# Fitting a nanobody to an aromatic and basic site on an amidase

A surface that mixes exposed aromatic rings with lysines, arginines and glutamates poses a chemical problem: a binder must cover the rings while leaving the charges between them well paired or solvated. Here that surface belongs to the N-acetylmuramoyl-L-alanine amidase of Aneurinibacillus thermoaerophilus. Nothing is measured in a lab: the structures and the verdict on each mutation all come from computation.

Target sequence: MTREGDTFPELPERVKIANGEKADLFISVHINSATSSSAKGTETYYYTAKSKTYANTVHKYLIQATGFSDRKVKKARFQVIRDTKMPAVLVEIGFITNPSEAKQMADEEFQKRVADALYKGIREFVDQN

Starting nanobody: QVQLVESGGGLVQPGGRLRLSCAASGFTFSDYVAQWYRQSPGTERELVAAISTAGGYRDYGDSVKGRFTISRDNAKTTVYLEMNSLKPEDTATYYCSAIDQLREYWGRGTQVTVSS

The two are predicted to dock like this:
């Protein structure tokens, strides 16, 4: 039917409110794709030095929640995470082109588990920084 | 031993198209974000496009958005730049780059000239 039910919510307003603080954080949540249907796993991107710990903290919880292969935290010059004044990350939950991962990402229990993991990672980063 | 080799540059008229290729060797290309930069004489290098390690996320500079497309083929260890609707201001040396947390590799560049 539609694809919007399988996408994760954009988090910038939720992160700001959930923290109860004036600190702004940014996270972009994406679903990965590749030409090969065997490509799989969860990865997190950052660019700025101030975002590295944020990326590592979020990724730790995200990997536990997805149970997917660990494609690690990576550095990238993407505009959405490069030019921000606040800590910023981009997460790729799993691959829509991988049948097993696509099926899991469409599951509501999986989606709730991932959302909770992202919140925990954000909360831990704020509490320790 | 690490190499990034660009090809596909040349002279083209305004409104024309070119496809750049960058062949990578000597490292695990699929672990690296790939990028295209360009530089005109007397200017600093400008990021043109970037693509995530698996190819699922693509980013472009404002001046090329909608005209250029970055792609990669990890089996061939190659990154591409499809350039459409070329303008004289696109004239530059185009460089391929690969980056991870520790390293940034660069190619030697290929010239693109857009002129009547």
């Amino acid at each position: 039917m539609t694809r919007e039910g399988d996408t994760f919510p954009e988090l910038p307003e939720r992160v700001k409110i959930a923290n109860g603080e004036k600190a702004d954080l940014f996270i972009s949540v994406h679903i990965n794709s590749a030409t090969s249907s065997s490509a799989k796993g969860t990865e997190t991107y950052y660019y700025t030095a101030k975002s590295k710990t944020y990326a590592n903290t979020v990724h730790k919880y995200l990997i536990q929640a997805t149970g997917f292969s660990d494609r690690k935290v990576k550095k990238a010059r993407f505009q959405v995470i490069r030019d921000t004044k606040m800590p910023a990350v981009l997460v790729e939950i799993g691959f829509i082109t991988n049948p097993s991962e696509a099926k899991q990402m469409a599951d509501e229990e999986f989606q709730k588990r991932v959302a909770d993991a992202l919140y925990k990672g954000i909360r831990e980063f704020v509490d320790q920084n | 031993q690490v190499q990034l080799v660009e090809s596909g540059g040349g002279l083209v008229q305004p409104g024309g198209r070119l496809r750049l290729s960058c062949a990578a060797s000597g490292f695990t290309f699929s672990d690296y974000v790939a990028q295209w930069y360009r530089q005109s004489p007397g200017t600093e290098r400008e990021l043109v496009a970037a693509i995530s390690t698996a190819g699922g996320y693509r980013d472009y500079g404002d001046s090329v958005k909608g005209r250029f497309t970055i792609s990669r083929d990890n089996a061939k260890t190659t990154v591409y730049l499809e350039m459409n609707s070329l303008k004289p201001e696109d004239t530059a040396t185009y460089y391929c780059s690969a980056i991870d947390q520790l390293r940034e590799y660069w190619g030697r560049g290929t010239q693109v000239t857009v002129s009547s």

Numbering is sequential along each chain and follows no antibody scheme. Mutations are always in the nanobody, and each round modifies the incumbent, the best design so far.

At the start, CDR2 lies against target Y45 and F78, CDR3 reaches target Y46, and nanobody Y37 and E104 hold target R77.

## Round 1: L102P

L102, in CDR3, has no steady contact with the target. With proline there, the design scores below the incumbent. P102 makes no steady contact either, but neighbouring Q101 leaves target Y46 and V73 for K75, and nanobody T53 loses its hydrogen bond to target K74. Proline's restricted backbone may reshape the loop.

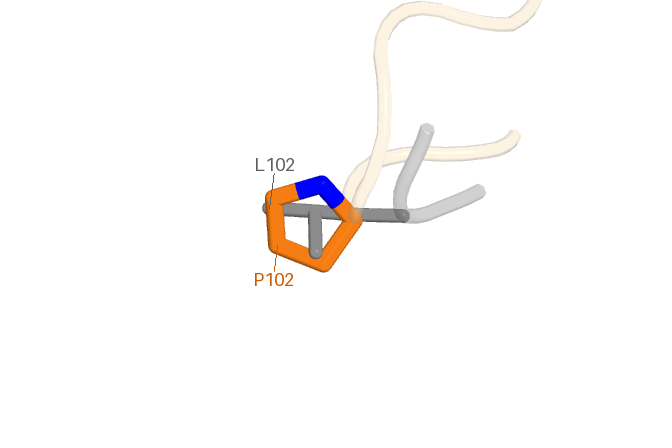
L102P is shown with no target residue near enough to draw; close-ups use gray for the old side chain, orange for the new and blue for the target. Dashes in these pictures mark polar contacts in a single prediction; the text follows the consensus of the predictions, so the two can differ.

## Round 2: I99L, D100A and Q101D

In CDR3, I99 grazes target K75 and R77, and D100 grazes K75. Q101 rests on target Y46 and hydrogen-bonds to it and to the V73 backbone. Computed binding goes up, and the triple mutant becomes the incumbent. L99 packs against target K75 and A76, A100 has no steady contact, and D101 only brushes the surface. Better packing could explain the gain, though no mutation is isolated.

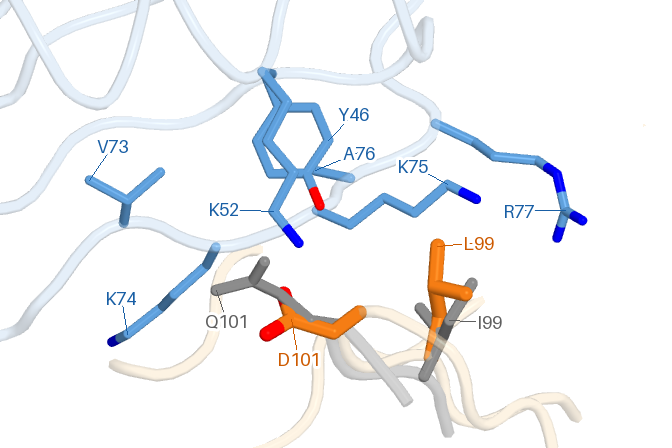
Q101D and I99L are shown with target Y46, K52 and V73 through R77.

## Round 3: A54G and L99D

A54, in CDR2, lies on target F95, while L99 covers target K75 and A76. The pair is predicted to be severely damaging. G54 barely reaches F95, and D99 trades its packing for a salt bridge with target R77. That bridge apparently cannot repay the nonpolar contact lost at one or both positions.

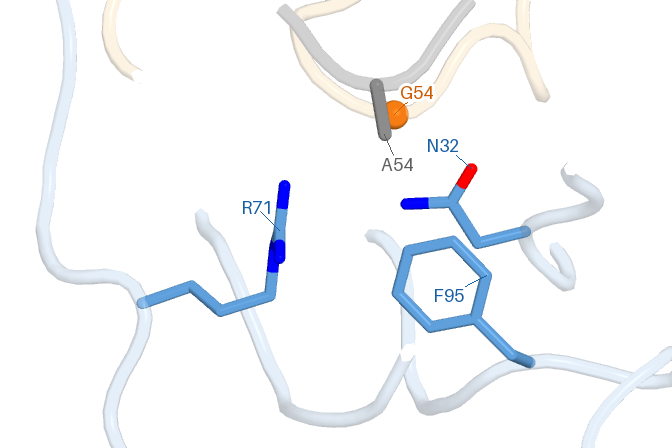
A54G is shown with target N32, R71 and F95.

## Round 4: T53S and D101G

T53, in CDR2, hydrogen-bonds to target Y45, R71 and K74 and leans on K74; D101 makes only glancing contacts. The variant ranks far lower. S53 keeps the Y45 and K74 bonds and adds one to target E43, but loses R71 and the packing. G101 stays peripheral. The missing threonine methyl or a floppier CDR3 could be responsible.

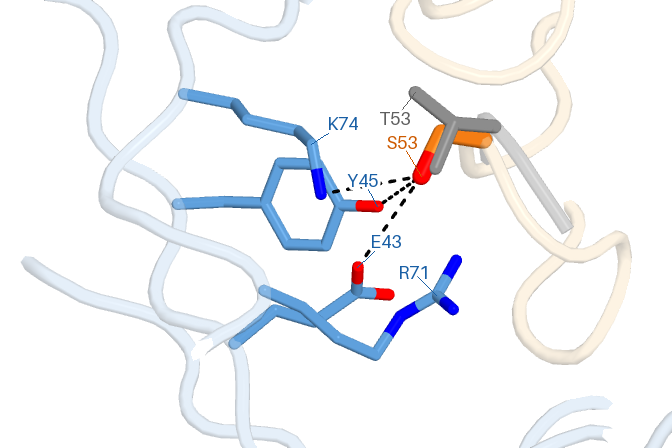
T53S is shown with target E43, Y45, R71 and K74.

## Round 5: Y57G

The ring of Y57, in CDR2, sits against target H30, F78 and L90. Computed binding falls steeply, and the complex can no longer be modelled with confidence. Glycine probably leaves this aromatic and aliphatic patch uncovered, removing a main anchor.

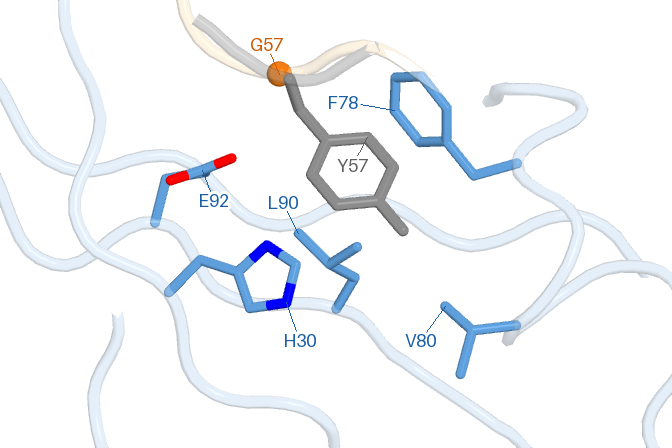
Y57G is shown with target H30, F78, V80, L90 and E92.

## Round 6: I51S and S52L

In CDR2, I51 scarcely meets target F78, and S52 packs against target Y45. Together the mutations score far below the incumbent, with no reliable placement of the nanobody. Leucine may be too bulky beside Y45, or serine may weaken the loop's hydrophobic support.

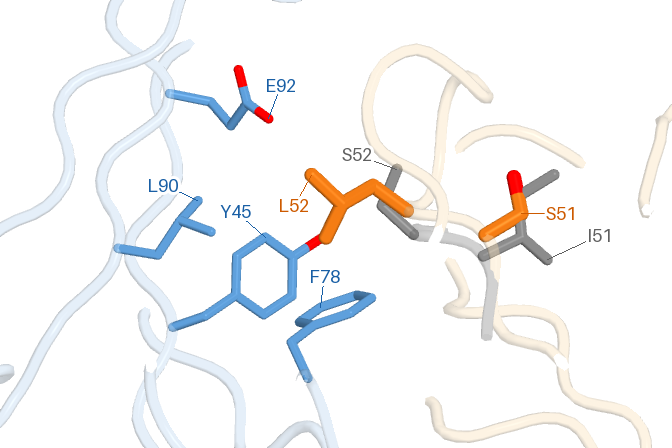
S52L and I51S are shown with target Y45, F78, L90 and E92.

## Round 7: L99I and D101R

L99 packs against target K75 and A76, and D101 skims target Y46 and V73 through K75. The combination is predicted to be strongly deleterious, and its binding geometry is uncertain. The starting design accommodated I99, so suspicion falls on arginine near the target's lysines, although it is not tested alone.

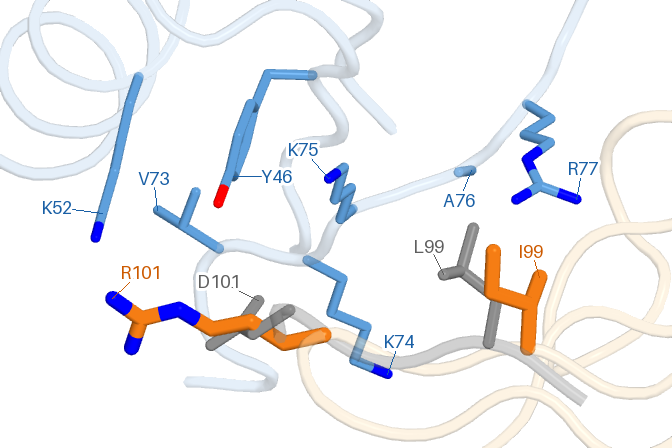
D101R and L99I are shown with target Y46, K52 and V73 through R77.

## Round 8: D59K

D59, in CDR2, touches target F78 and Q79 and hydrogen-bonds to the Q79 backbone. Lysine ranks far lower and yields no trustworthy complex. A long, positive side chain is probably a poor substitute for a short hydrogen-bond acceptor here.

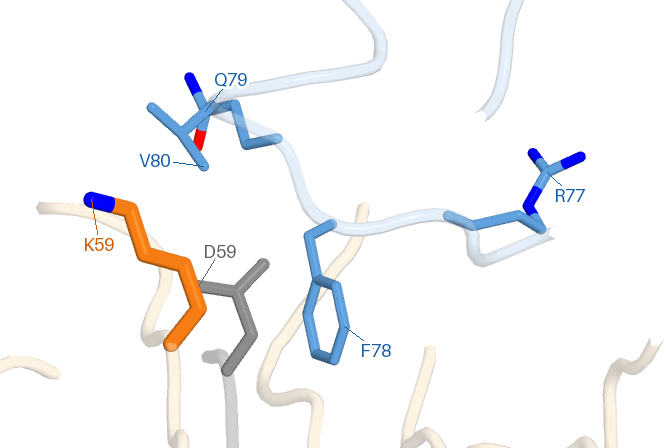
D59K is shown with target R77 through V80.

## Round 9: R103G

R103, in CDR3, makes no lasting contact with the target. The mutation is predicted to be advantageous and joins the incumbent. G103 makes none either, so its contacts do not explain the gain. Less positive charge near a basic surface, or a freer loop, might contribute.

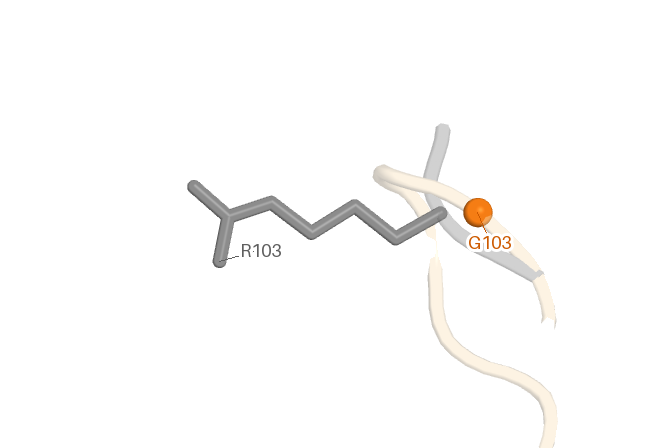
R103G is shown with no target residue near enough to draw.

## Round 10: D59I

D59 rests on target F78 and bonds to the Q79 backbone. With isoleucine, computed binding drops sharply and no dependable pose remains. This branched hydrocarbon cannot make the hydrogen bond, which suggests that nonpolar contact with F78 is not enough.

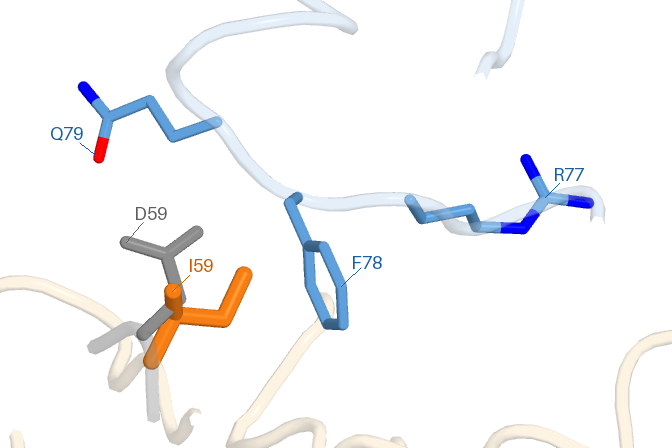
D59I is shown with target R77, F78 and Q79.

## Round 11: T53R

In this incumbent, T53 hydrogen-bonds to target E43, Y45, R71 and K74 and packs against K74. Arginine scores below it. R53 keeps its bonds to Y45 and forms a salt bridge with E43, but brings positive charge close to R71 and K74. Nanobody D101 also loses its hold on target Y46. Repulsion and bulk may outweigh the new bridge.

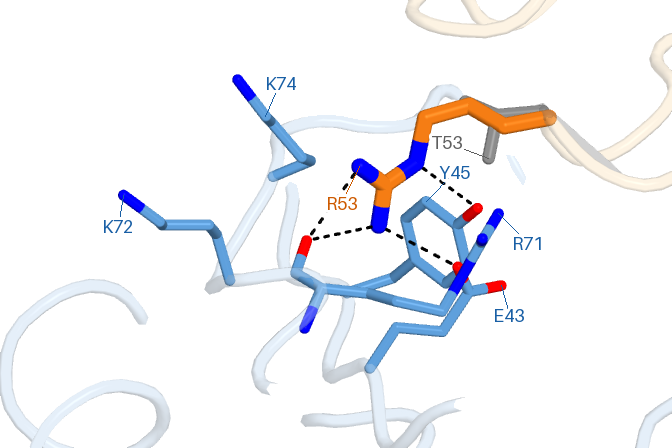
T53R is shown with target E43, Y45, R71, K72 and K74.

## Round 12: G56D

G56, in CDR2, shares a backbone-to-backbone hydrogen bond with target S33. The mutation is predicted to be damaging. D56 packs against target N32 and bonds to S33, but its carboxylate lies near target E92. Like charges, or the loss of glycine's backbone freedom, may account for the cost.

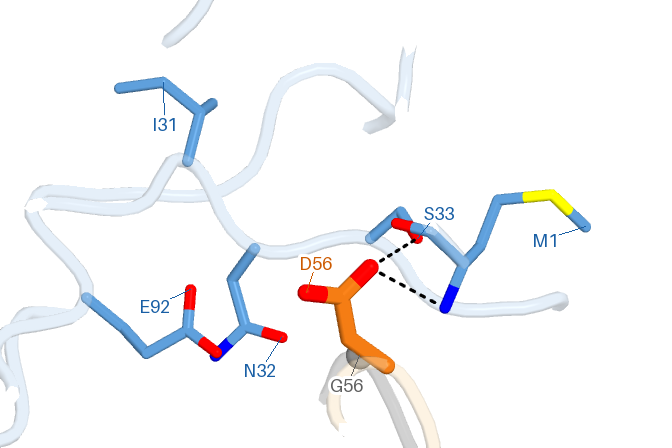
G56D is shown with target M1, I31, N32, S33 and E92.

## Round 13: D101K

As now modelled, D101 packs against target Y46, hydrogen-bonds to it and to the K75 backbone, and forms a salt bridge with target K52. Computed binding goes down with lysine. K101 still lies on Y46 and bonds to the target V73 backbone, but loses the other interactions. A positive charge probably sits badly among these lysines.

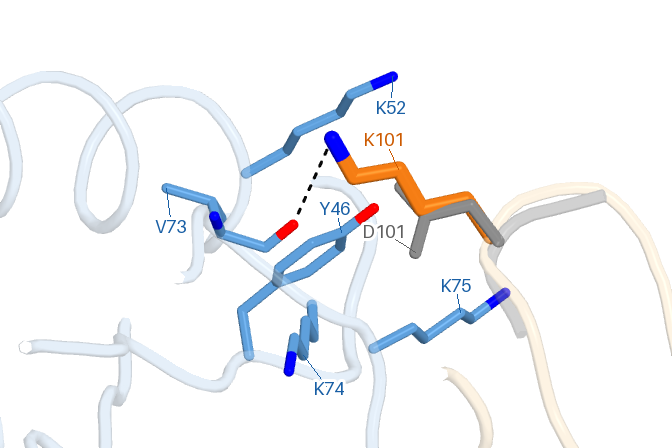
D101K is shown with target Y46, K52 and V73 through K75.

## Round 14: D101E

Glutamate lengthens the acidic side chain that engages target Y46, K52 and K75. The change is predicted to be neutral, and D101 stays. E101 preserves the Y46 hydrogen bond and K52 salt bridge, suggesting that this spot has room for an extra methylene.

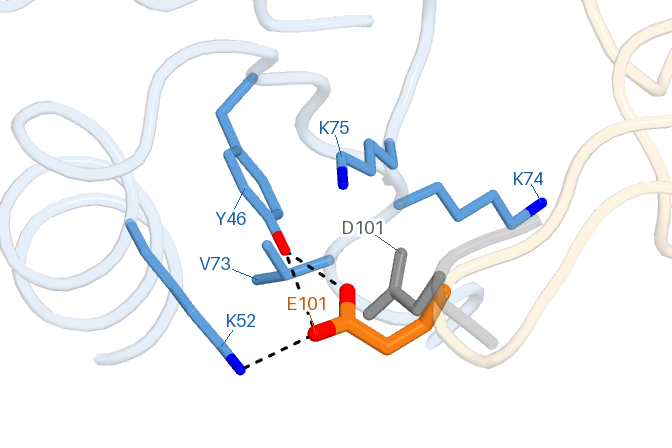
D101E is shown with target Y46, K52 and V73 through K75.

## Round 15: I51L and S52V

I51 lightly touches target F78, while S52 packs against both target Y45 and F78. The double mutant ranks far lower, without a credible docked structure. As in round 6, a larger nonpolar residue may crowd the rings, but the change at position 51 could also be responsible.

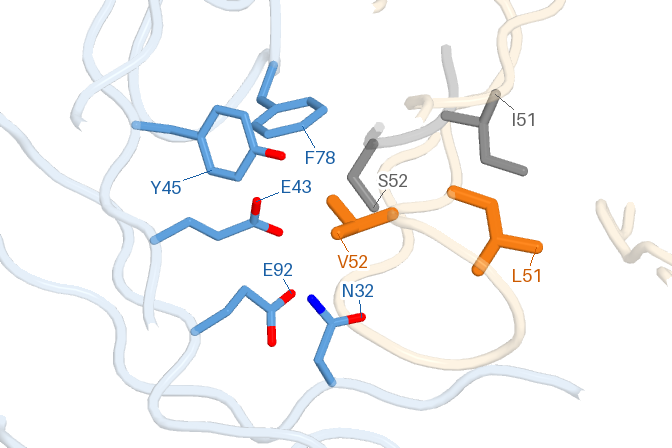
S52V and I51L are shown with target N32, E43, Y45, F78 and E92.

## Round 16: Y57R

Y57 covers target H30, F78 and L90. Arginine is predicted to be deleterious. R57 retains H30 and F78, bonds to the target I31 backbone and pairs with target E92, but loses L90. Nanobody T53 also drops its bond to target K74. A long side chain seems to fill this patch better than glycine, yet less well than a ring.

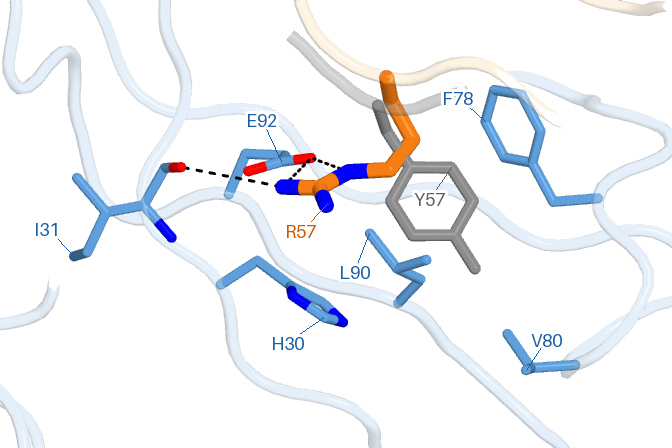
Y57R is shown with target H30, I31, F78, V80, L90 and E92.

## Round 17: D59S and L99F

D59 contacts target F78 and the Q79 backbone, and L99 now lies on target A76 and R77. The pair scores above the incumbent and replaces it. S59 keeps both of aspartate's interactions, while F99 spans target K75, A76 and R77. In the framework, L47 gains contact with R77, and D62 and K65 bond to Q79, although nanobody T53 and D101 shed some contacts. Broader coverage of this stretch may explain the gain, but neither mutation can be credited alone.

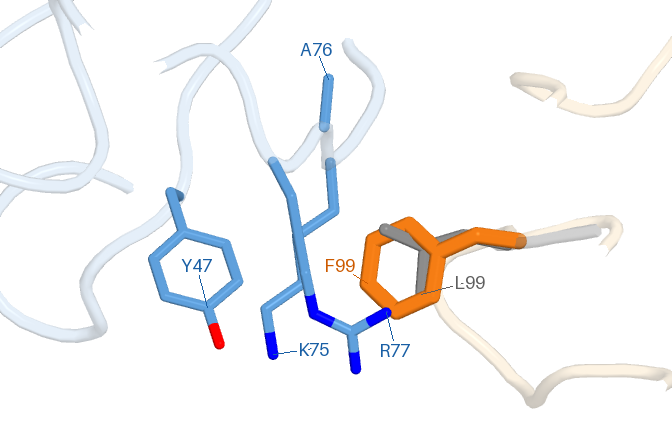
L99F is shown with target Y47, K75, A76 and R77.

## Round 18: D101S

D101 hydrogen-bonds to target Y46 and the K75 backbone and packs against K75. Serine is predicted to be tolerated, ranking about level, so the incumbent stands. S101 only grazes those residues, while nanobody T53 regains packing on target K74. The acid's contacts appear dispensable in this background.

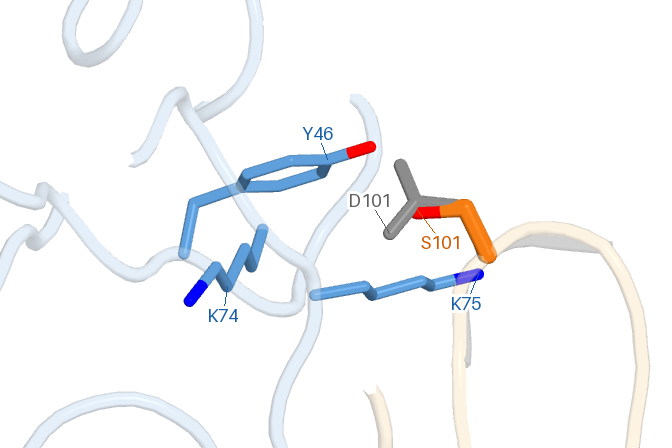
D101S is shown with target Y46, K74 and K75.

## The final design

The best design comes from round 17 and differs from the start by D59S, I99F, D100A, Q101D and R103G. It ranks far higher than the start, with a confidently predicted interface.

Final nanobody: QVQLVESGGGLVQPGGRLRLSCAASGFTFSDYVAQWYRQSPGTERELVAAISTAGGYRSYGDSVKGRFTISRDNAKTTVYLEMNSLKPEDTATYYCSAFADLGEYWGRGTQVTVSS

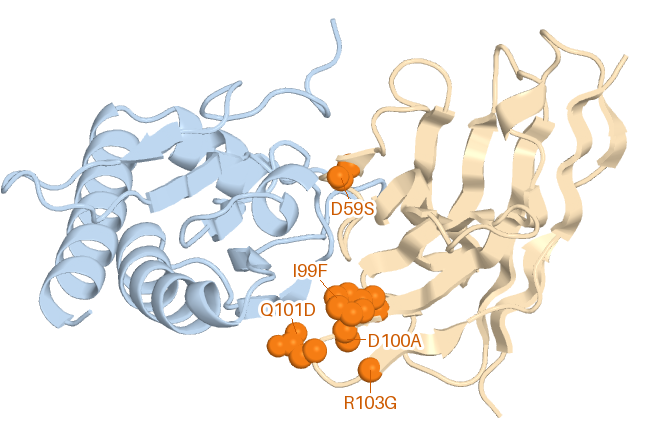
The final complex is shown with the target in pale blue, the nanobody in pale orange and the side chains that differ from the start as orange spheres.

## What this target wants from a binder

The predictions favor a closely fitted CDR2. Position 57 does best with an aromatic ring over target H30, F78 and L90. Position 53 suits threonine, bonding to target Y45, R71 and K74, and position 59 suits a short polar side chain that can reach the target Q79 backbone. Glycine is preferred to aspartate at 56. Keeping I51, S52 and A54 looks prudent, though each was changed only in combination.

In CDR3, the favored designs put a large hydrophobic residue at 99, across target K75 to R77, and glycine at 103. Position 101 accepts aspartate, glutamate or serine. Nanobody Q35, Y37 and E104 supply polar partners for target R77, although none was varied.

The computed results argue against positive charge at 53, 59 and 101, isoleucine at 59 and proline at 102. They also warn against trusting a new salt bridge, since those formed at 53, 57 and 99 all appear in lower-ranked designs.